# Editing a minibinder against a PTS sugar transporter subunit

How can a small protein hold a surface that mixes greasy side chains with acidic ones? It has to cover the first kind without stranding the second away from water or a compensating charge. That is the problem posed by this site on PTS sugar transporter subunit IIA from Fusobacterium sp.

Target sequence: MLKEILGNRINIVENVKDWEDAIRTAAKPLVDDLSVKESYLDAMINNVKKYGTYIVVASKVAMPHSRPEDGVNKNCLALLKINEGVFFGDDTDEEDRVHLVFVLGTTDNDSHINTLTQLMEVIDDEEKIDRLSEAKTVSEITELL

Starting 63-residue minibinder: RFVAEIREVGDYYEGVIYDDSDGRPRVAFYFEAPRSPDAREAFEEIMEILLRARERRRARRRR

The predicted pose of the binder on its target:
Amino acid sequence: MLKEILGNRINIVENVKDWEDAIRTAAKPLVDDLSVKESYLDAMINNVKKYGTYIVVASKVAMPHSRPEDGVNKNCLALLKINEGVFFGDDTDEEDRVHLVFVLGTTDNDSHINTLTQLMEVIDDEEKIDRLSEAKTVSEITELL
Amino acid sequence: RFVAEIREVGDYYEGVIYDDSDGRPRVAFYFEAPRSPDAREAFEEIMEILLRARERRRARRRR
């Protein structure tokens, strides 16, 4: 279950400053528990600066990630739900307003495929995305996952 | 239309989604995951899901 992979790394905030702050805020639990290094956060932010909004994988959903060698210590996943949303990229397109930020760290072992598969079930489900985006509590989020 | 391509590059699967709407493919998304001997089919399914999600997002955009 995706909620088991996430564990205690589900957080809700009202707002963030911008997309960079969204990535740093979403990734903070992973830095704090040593799943990733600070360099991994820098790498994810640099990727967005270089390649644009490619990490917006579905309406309302961003999946920041980078290569394992950029600073992933163990397979990990964190979710930040942003109540007011934040634009990744140009703020003229509501499809770039993100409410759900899944920070993904993968290593060289086989368990990462299971994490990715479970995450894809959410990404492929527009109704679940909408309900997650409207959730008010962490408990509501875990019940949907 | 979006098209997905999967390659094995060293110890990684490399997945690329590109926009091929005008006959000149442009990279729209890329993703890399470490290879494993029995994970190729799972990675293919992951890329298909990402491709579907990108197509749905484009369909919802106002242009």

All structures and binding outcomes here are computed, and none has been tested by experiment. Each round edits the incumbent, the best design so far, and is compared with it. Edited residues always belong to the binder.

## Round 1

Problem: Does changing arginine 57 to asparagine and arginine 60 to threonine gain or lose affinity?

Solution: It loses predicted affinity, and the starting design stays. In the binder's helix, Arg57 forms a salt bridge with target Asp96 and hydrogen-bonds to the backbone of target Val56, while Arg60 pairs with target Glu95 and Glu126. The variant cannot be placed reliably on the target. Short, neutral replacements probably leave these acids unpartnered.

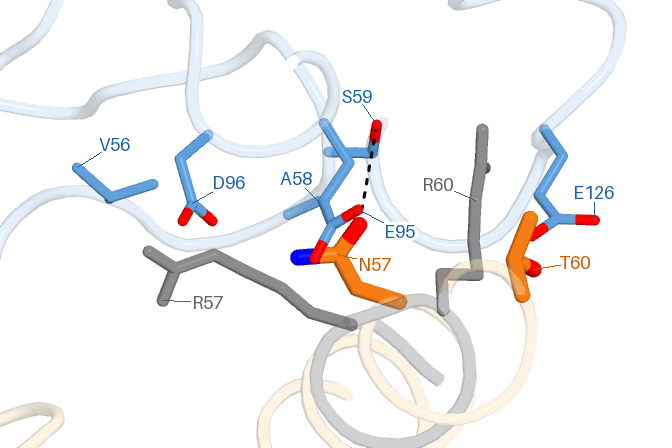
Arginine 57 to asparagine and arginine 60 to threonine near target Glu95, Asp96 and Glu126, with old side chains gray, new ones orange and target residues blue. The close-ups each come from a single predicted structure, whose polar contacts are dashed; only those that persist from model to model count as bonds in the text.

## Round 2

Problem: Suppose someone changes tyrosine 12 to phenylalanine, glutamate 32 to tyrosine and alanine 53 to leucine. Is that an upgrade?

Solution: Yes, a predicted upgrade, and all three edits carry forward. On the second strand, Phe12 gives up a hydrogen bond to target Glu69 but keeps Pro68 and adds Thr107 and Asp108. On the third, Tyr32 trades a salt bridge with target Arg67 for a hydrogen bond and lies against Arg67 and Pro68. Helical Leu53 makes only light contacts. Broader aromatic coverage may explain the gain, though no edit is isolated.

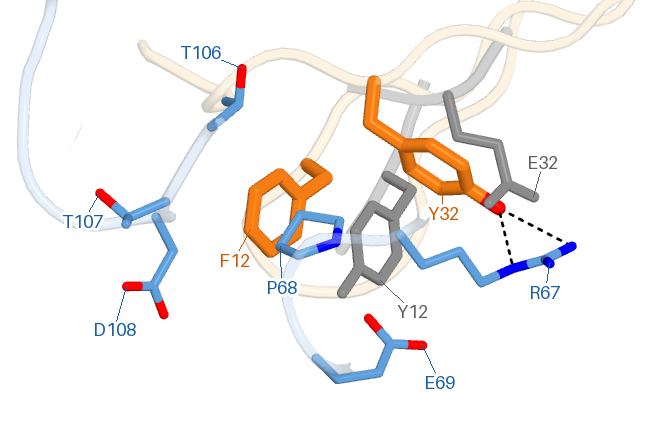
Tyrosine 12 to phenylalanine and glutamate 32 to tyrosine beside target Arg67, Pro68, Thr107 and Asp108.

## Round 3

Problem: With glutamate 45 to methionine and leucine 50 to valine, does the binder hold on more tightly?

Solution: Seemingly not; its modelled grip loosens, and the incumbent stays. Both positions are in the helix. Met45 reaches target Thr117, where glutamate had no lasting contact, while Val50 only grazes target Met120, which leucine rested against. The contacts do not reveal which edit is costly.

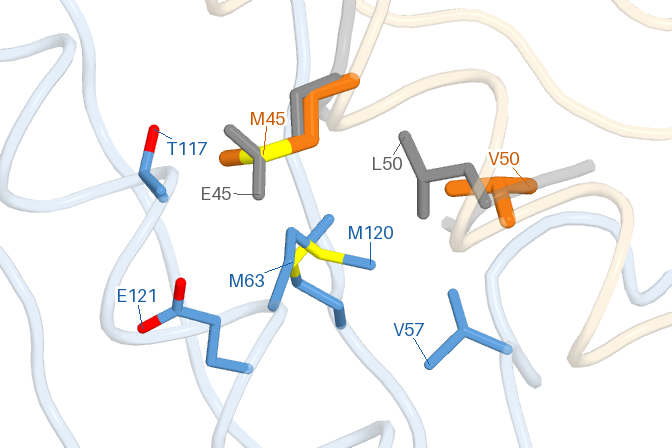
Leucine 50 to valine and glutamate 45 to methionine near target Thr117 and Met120.

## Round 4

Problem: Would tyrosine 32 to methionine, leucine 50 to tyrosine and arginine 57 to phenylalanine help or hurt?

Solution: They hurt badly in the prediction and are dropped. No dependable bound arrangement emerges. The edits remove the ring beside target Arg67 and Pro68, add bulk where leucine met target Met120, and take away the charge facing target Asp96. Any of these could be responsible.

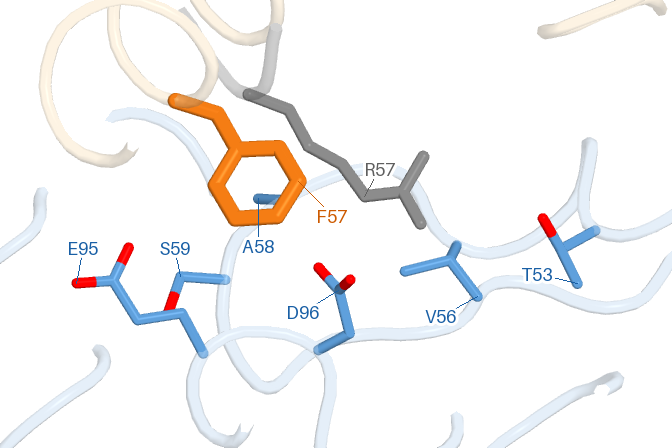
Arginine 57 to phenylalanine near target Val56 and Asp96.

## Round 5

Problem: Does phenylalanine 31 to leucine gain or lose affinity?

Solution: It gains predicted affinity and becomes the incumbent. From the third strand, Phe31 presses against target Met63, His65, Leu104 and Leu116; leucine only brushes the first three. Meanwhile binder Phe29 reaches target Met63, and binder Tyr30 hydrogen-bonds to target Ser66. A smaller side chain may let the neighboring residues settle more comfortably.

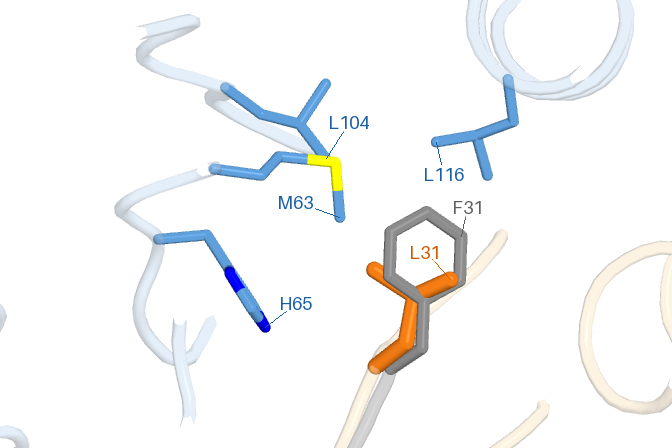
Phenylalanine 31 to leucine among target Met63, His65, Leu104 and Leu116.

## Round 6

Problem: Suppose phenylalanine 29 to valine comes next. Is that an upgrade?

Solution: No, a predicted downgrade, and Phe29 stays. Its ring, on the same strand, spans target Tyr54, Val57, Met63 and His65, whereas valine just skims Tyr54. Binder Tyr30 also loses target His65 and Ser66. This hydrophobic patch apparently needs more reach than valine offers.

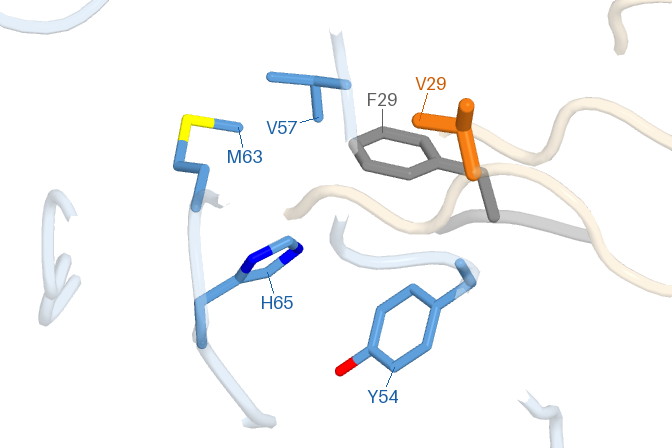
Phenylalanine 29 to valine facing target Tyr54, Val57, Met63 and His65.

## Round 7

Problem: Do valine 27 to proline, leucine 31 to phenylalanine and tyrosine 32 to glutamate tighten the hold?

Solution: Seemingly not; the computed hold weakens, so the edits are discarded. Pro27 loses valine's contact with target Tyr51, and proline generally suits strands poorly. Phe31 recovers its old contacts, and Glu32 regains the salt bridge to target Arg67 but leaves Pro68. Restoring Phe31 reverses a favorable edit, which probably contributes.

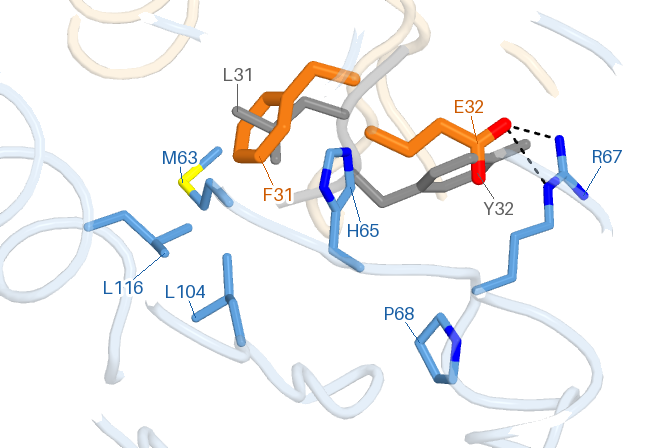
Leucine 31 to phenylalanine and tyrosine 32 to glutamate near target Met63, His65, Arg67 and Pro68.

## Round 8

Problem: Would aspartate 11 to proline, valine 27 to leucine and leucine 50 to glycine help or hurt?

Solution: They help predicted binding, and all are kept. Loop residue Asp11 sat close to another negative charge, target Asp108; proline makes neutral contact there. Leu27 extends from target Tyr51 to Tyr54. Gly50 surrenders target Val57 and most contact with Met120, which binder Phe29 now reaches. Relieved repulsion and better coverage of the tyrosines are plausible causes, but cannot be separated.

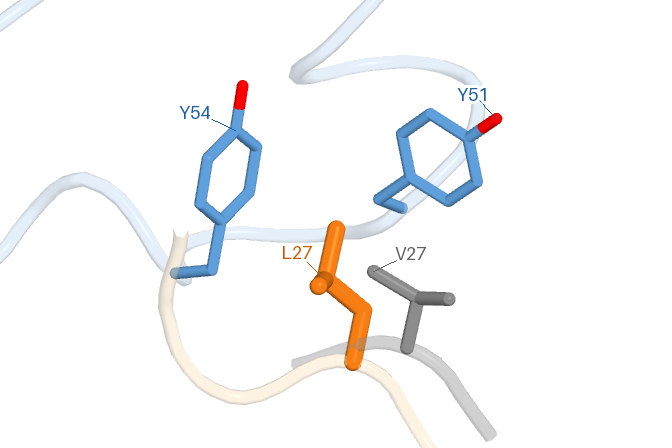
Valine 27 to leucine beside target Tyr51 and Tyr54.

## Round 9

Problem: Is affinity gained or lost with leucine 31 to serine, serine 36 to arginine and arginine 54 to leucine?

Solution: Neither, as predicted, and the incumbent stands. Ser31, like leucine, touches the target only lightly. In a loop, Arg36 adds a salt bridge to target Asp110, while in the helix Leu54 loses arginine's hydrogen bond to the target Val56 backbone. These changes may cancel, or each may matter little.

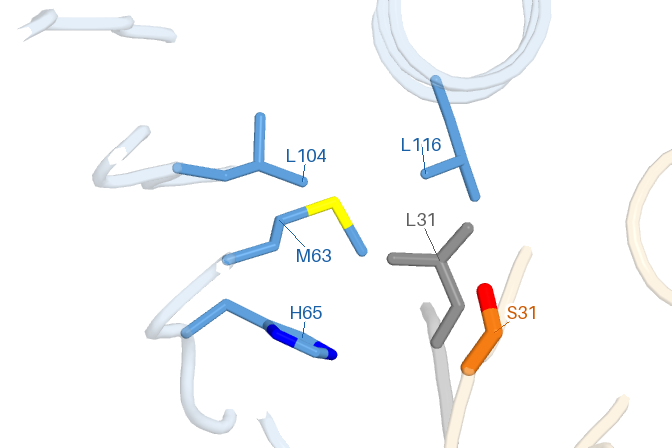
Leucine 31 to serine near target His65 and Leu116.

## Round 10

Problem: Suppose the edits are aspartate 20 to leucine and tyrosine 30 to glutamate. Is that an upgrade?

Solution: Yes, an upgrade in modelled binding, and both carry forward. Loop position 20 has no regular target contact before or after. Glu30 gives up tyrosine's hydrogen bonds to target Asn47 and Tyr54, but still lies against Tyr54, keeps its backbone bond to target His65 and hydrogen-bonds to that histidine's side chain. Binder Arg54 also gains target Val57. Pairing a carboxylate with histidine is the likelier cause, although it is not tested alone.

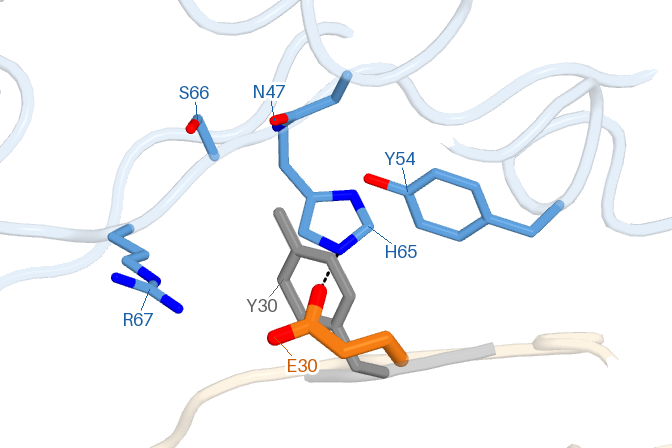
Tyrosine 30 to glutamate near target Asn47, Tyr54 and His65.

## Round 11

Problem: Does the binder grip more tightly with alanine 33 to valine, alanine 39 to serine and isoleucine 46 to leucine?

Solution: Seemingly not; its predicted grip slackens, and nothing is kept. Strand residue Val33 sits more firmly against target Ile113 and Leu116 than alanine did. In the helix, Ser39 loses target Ile113, while Leu46 retains isoleucine's partners, target Leu116, Thr117 and Met120. Binder Phe29 loses target Met63, suggesting that the reshaped face fits less well.

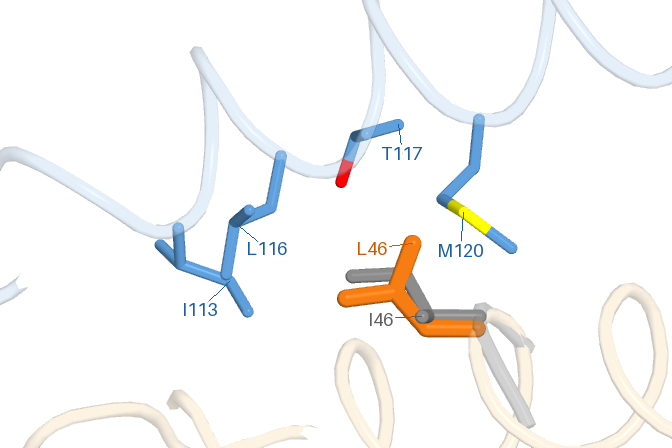
Isoleucine 46 to leucine against target Leu116, Thr117 and Met120.

## Round 12

Problem: Would leucine 31 to methionine, glycine 50 to glutamate and arginine 60 to histidine help or hurt?

Solution: They hurt predicted binding greatly and are rejected. Met31 makes fuller contact with target Met63 and Leu116. Glu50 puts a charge against nonpolar target Val57, and His60 loses arginine's hold on target Glu95 and Glu126. Binder Phe29 also leaves target Met120. Crowding, a poorly placed acid and the missing salt bridge could all contribute.

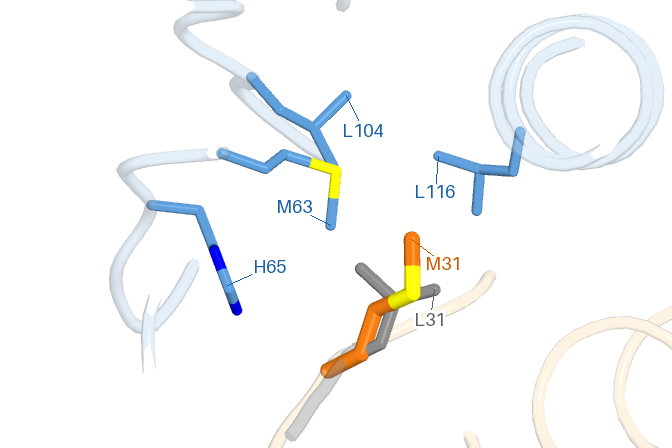
Leucine 31 to methionine near target Met63 and Leu116.

## Round 13

Problem: Do phenylalanine 29 to proline, glutamate 30 to histidine and phenylalanine 43 to tryptophan gain or lose affinity?

Solution: They lose a great deal of predicted affinity, so the incumbent remains. The variant has no trustworthy placement on the target. It lacks the ring covering target Val57, Met63 and Met120 and the carboxylate paired with target His65, and it enlarges a helix residue that met target Ile113. Proline may also distort the strand.

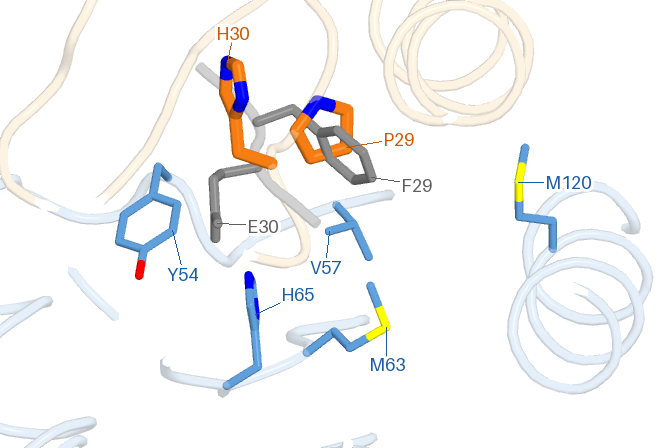
Glutamate 30 to histidine and phenylalanine 29 to proline near target Val57, Met63, His65 and Met120.

## Round 14

Problem: Suppose someone swaps arginine 7 to valine and arginine 40 to leucine. Is that an upgrade?

Solution: No, more of a wash in the prediction, and neither is adopted. Position 7, on the first strand, and position 40, in the helix, make no persistent target contact in either form. These charges apparently contribute little to the interface.

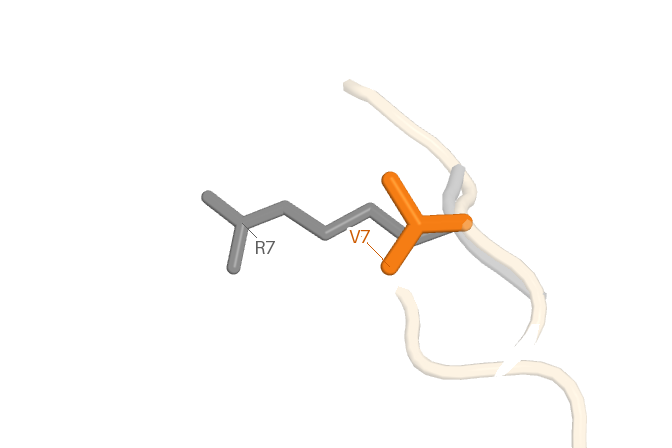
Arginine 7 to valine, with no target residue close enough to draw.

## Round 15

Problem: Do leucine 27 to valine, alanine 33 to valine and arginine 52 to threonine give a tighter hold?

Solution: Seemingly not; the modelled hold is much looser, and the edits are set aside. Val27 keeps target Tyr51 but loses Tyr54. Val33 leans on target Ile113, and helical Thr52 cannot replace arginine's salt bridge to target Asp124. Binder Phe29 also loses target Val57. Weakening both hydrophobic and charged contacts may explain the large drop.

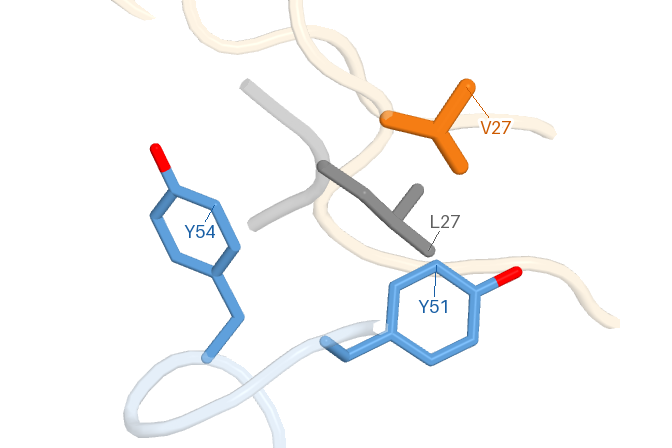
Leucine 27 to valine beside target Tyr51 and Tyr54.

## Round 16

Problem: Would alanine 28 to isoleucine, proline 34 to methionine and serine 36 to asparagine help or hurt?

Solution: They hurt computed binding and are not kept. Ile28, like alanine, only skims target Tyr54. Pro34 nestles against target Asp108, Asn109, Asp110 and His112; methionine keeps the aspartates and adds Ser111 but loses the others. Asn36 shifts a faint contact from target Asp110 to Ser111. Proline's compact rigidity may suit this spot better.

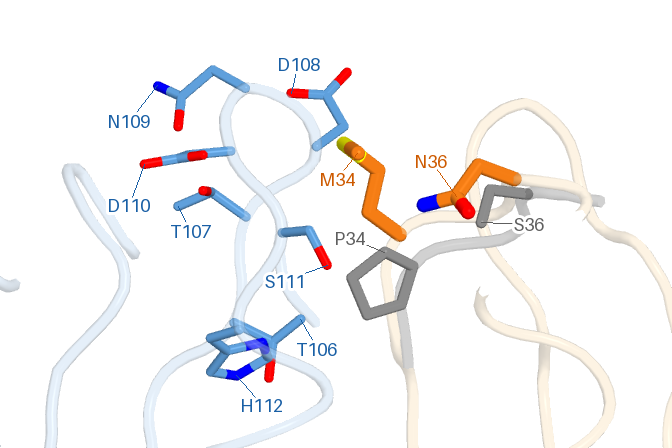
Proline 34 to methionine and serine 36 to asparagine near target Asp108, Asp110, Ser111 and His112.

## Round 17

Problem: Do leucine 27 to arginine and serine 36 to valine gain or lose affinity?

Solution: They lose predicted affinity by a wide margin and are discarded. Arg27 abandons target Tyr51 and Tyr54, while Val36 brings a nonpolar group against target Asp110. Binder Arg54 also lets go of target Val57. Uncovering the tyrosines is a likely cost, though valine may share the blame.

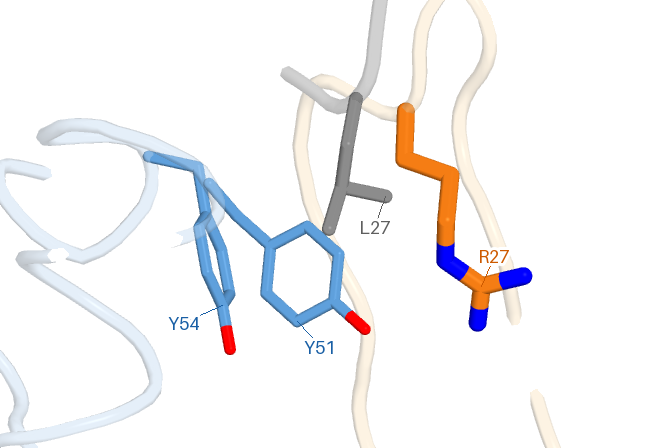
Leucine 27 to arginine near target Tyr51 and Tyr54.

## Round 18

Problem: Suppose the binder takes phenylalanine 29 to leucine, arginine 54 to glutamine and arginine 61 to threonine. Is that an upgrade?

Solution: No, a large predicted downgrade, and the incumbent holds. Leu29 loses target Met63 and Met120 and only grazes Tyr54 and Val57. Gln54 loses arginine's hydrogen bonds to the target Val56 and Val57 backbone, and Thr61, late in the helix, drops the salt bridge to target Asp96. Given round 6, the missing ring is the leading suspect.

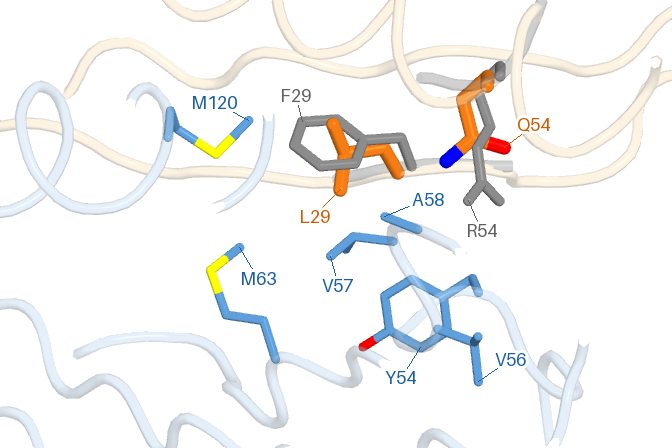
Phenylalanine 29 to leucine and arginine 54 to glutamine near target Val56, Val57, Met63 and Met120.

## Round 19

Problem: With arginine 54 to tryptophan and arginine 61 to leucine, does the binder hold on more tightly?

Solution: Seemingly not; its predicted grip stays similar, so the incumbent is retained. Trp54 disengages from the target, and Leu61 exchanges the salt bridge with target Asp96 for simple contact with Asp93. Both arginines appear dispensable, which strengthens the suspicion that position 29 drives the loss in round 18.

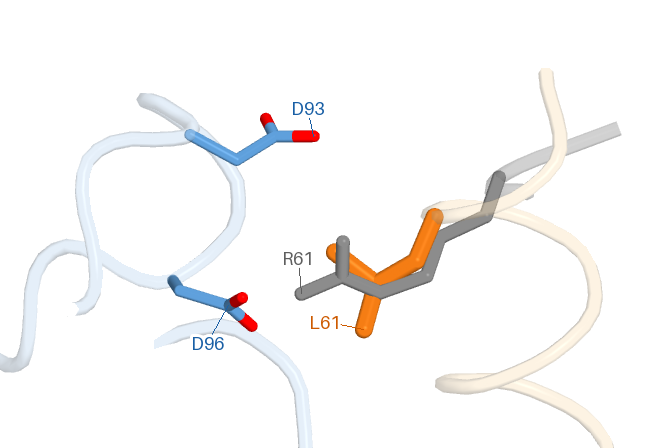
Arginine 61 to leucine near target Asp93 and Asp96.

## The resulting design

The best design comes from round 10 and carries the edits of rounds 2, 5, 8 and 10. Its predicted binding is far better than the start's, and its interface is modelled with confidence.

Final sequence: RFVAEIREVGPFYEGVIYDLSDGRPRLAFELYAPRSPDAREAFEEIMEIGLRLRERRRARRRR

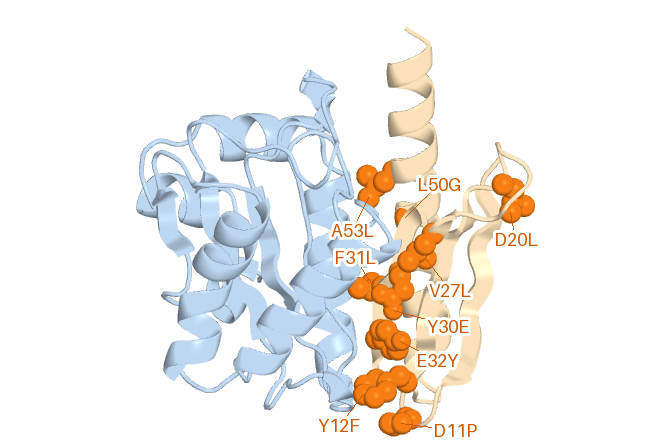
The whole final complex, with the target pale blue, the binder pale orange and side chains that differ from the start as orange spheres.

## What does this target want?

The predictions favor a binder whose third strand carries much of the interface. The clearest evidence supports phenylalanine at 29, over target Val57, Met63 and Met120, and leucine rather than phenylalanine at 31. Grouped edits also favor Leu27 against target Tyr51 and Tyr54, Glu30 paired with target His65, aromatic Phe12 and Tyr32 around target Pro68, and neutral Pro11 and Pro34 beside target Asp108.

In the binder's helix, they favor nonpolar Ala39 and Ile46 facing target Ile113, Leu116 and Met120, with glycine at 50. Arginines at 52, 57 and 60 face target acids, and every variant that replaces one scores lower, though always alongside other edits. Those at 7, 40, 54 and 61 seem replaceable.

The predictions argue against shrinking position 29, crowding 31, putting proline at 27 or 29, or placing a charge at 27 or 50 or an acid beside target Asp108. Here, a side chain that touches more of the target is not reliably predicted to bind better.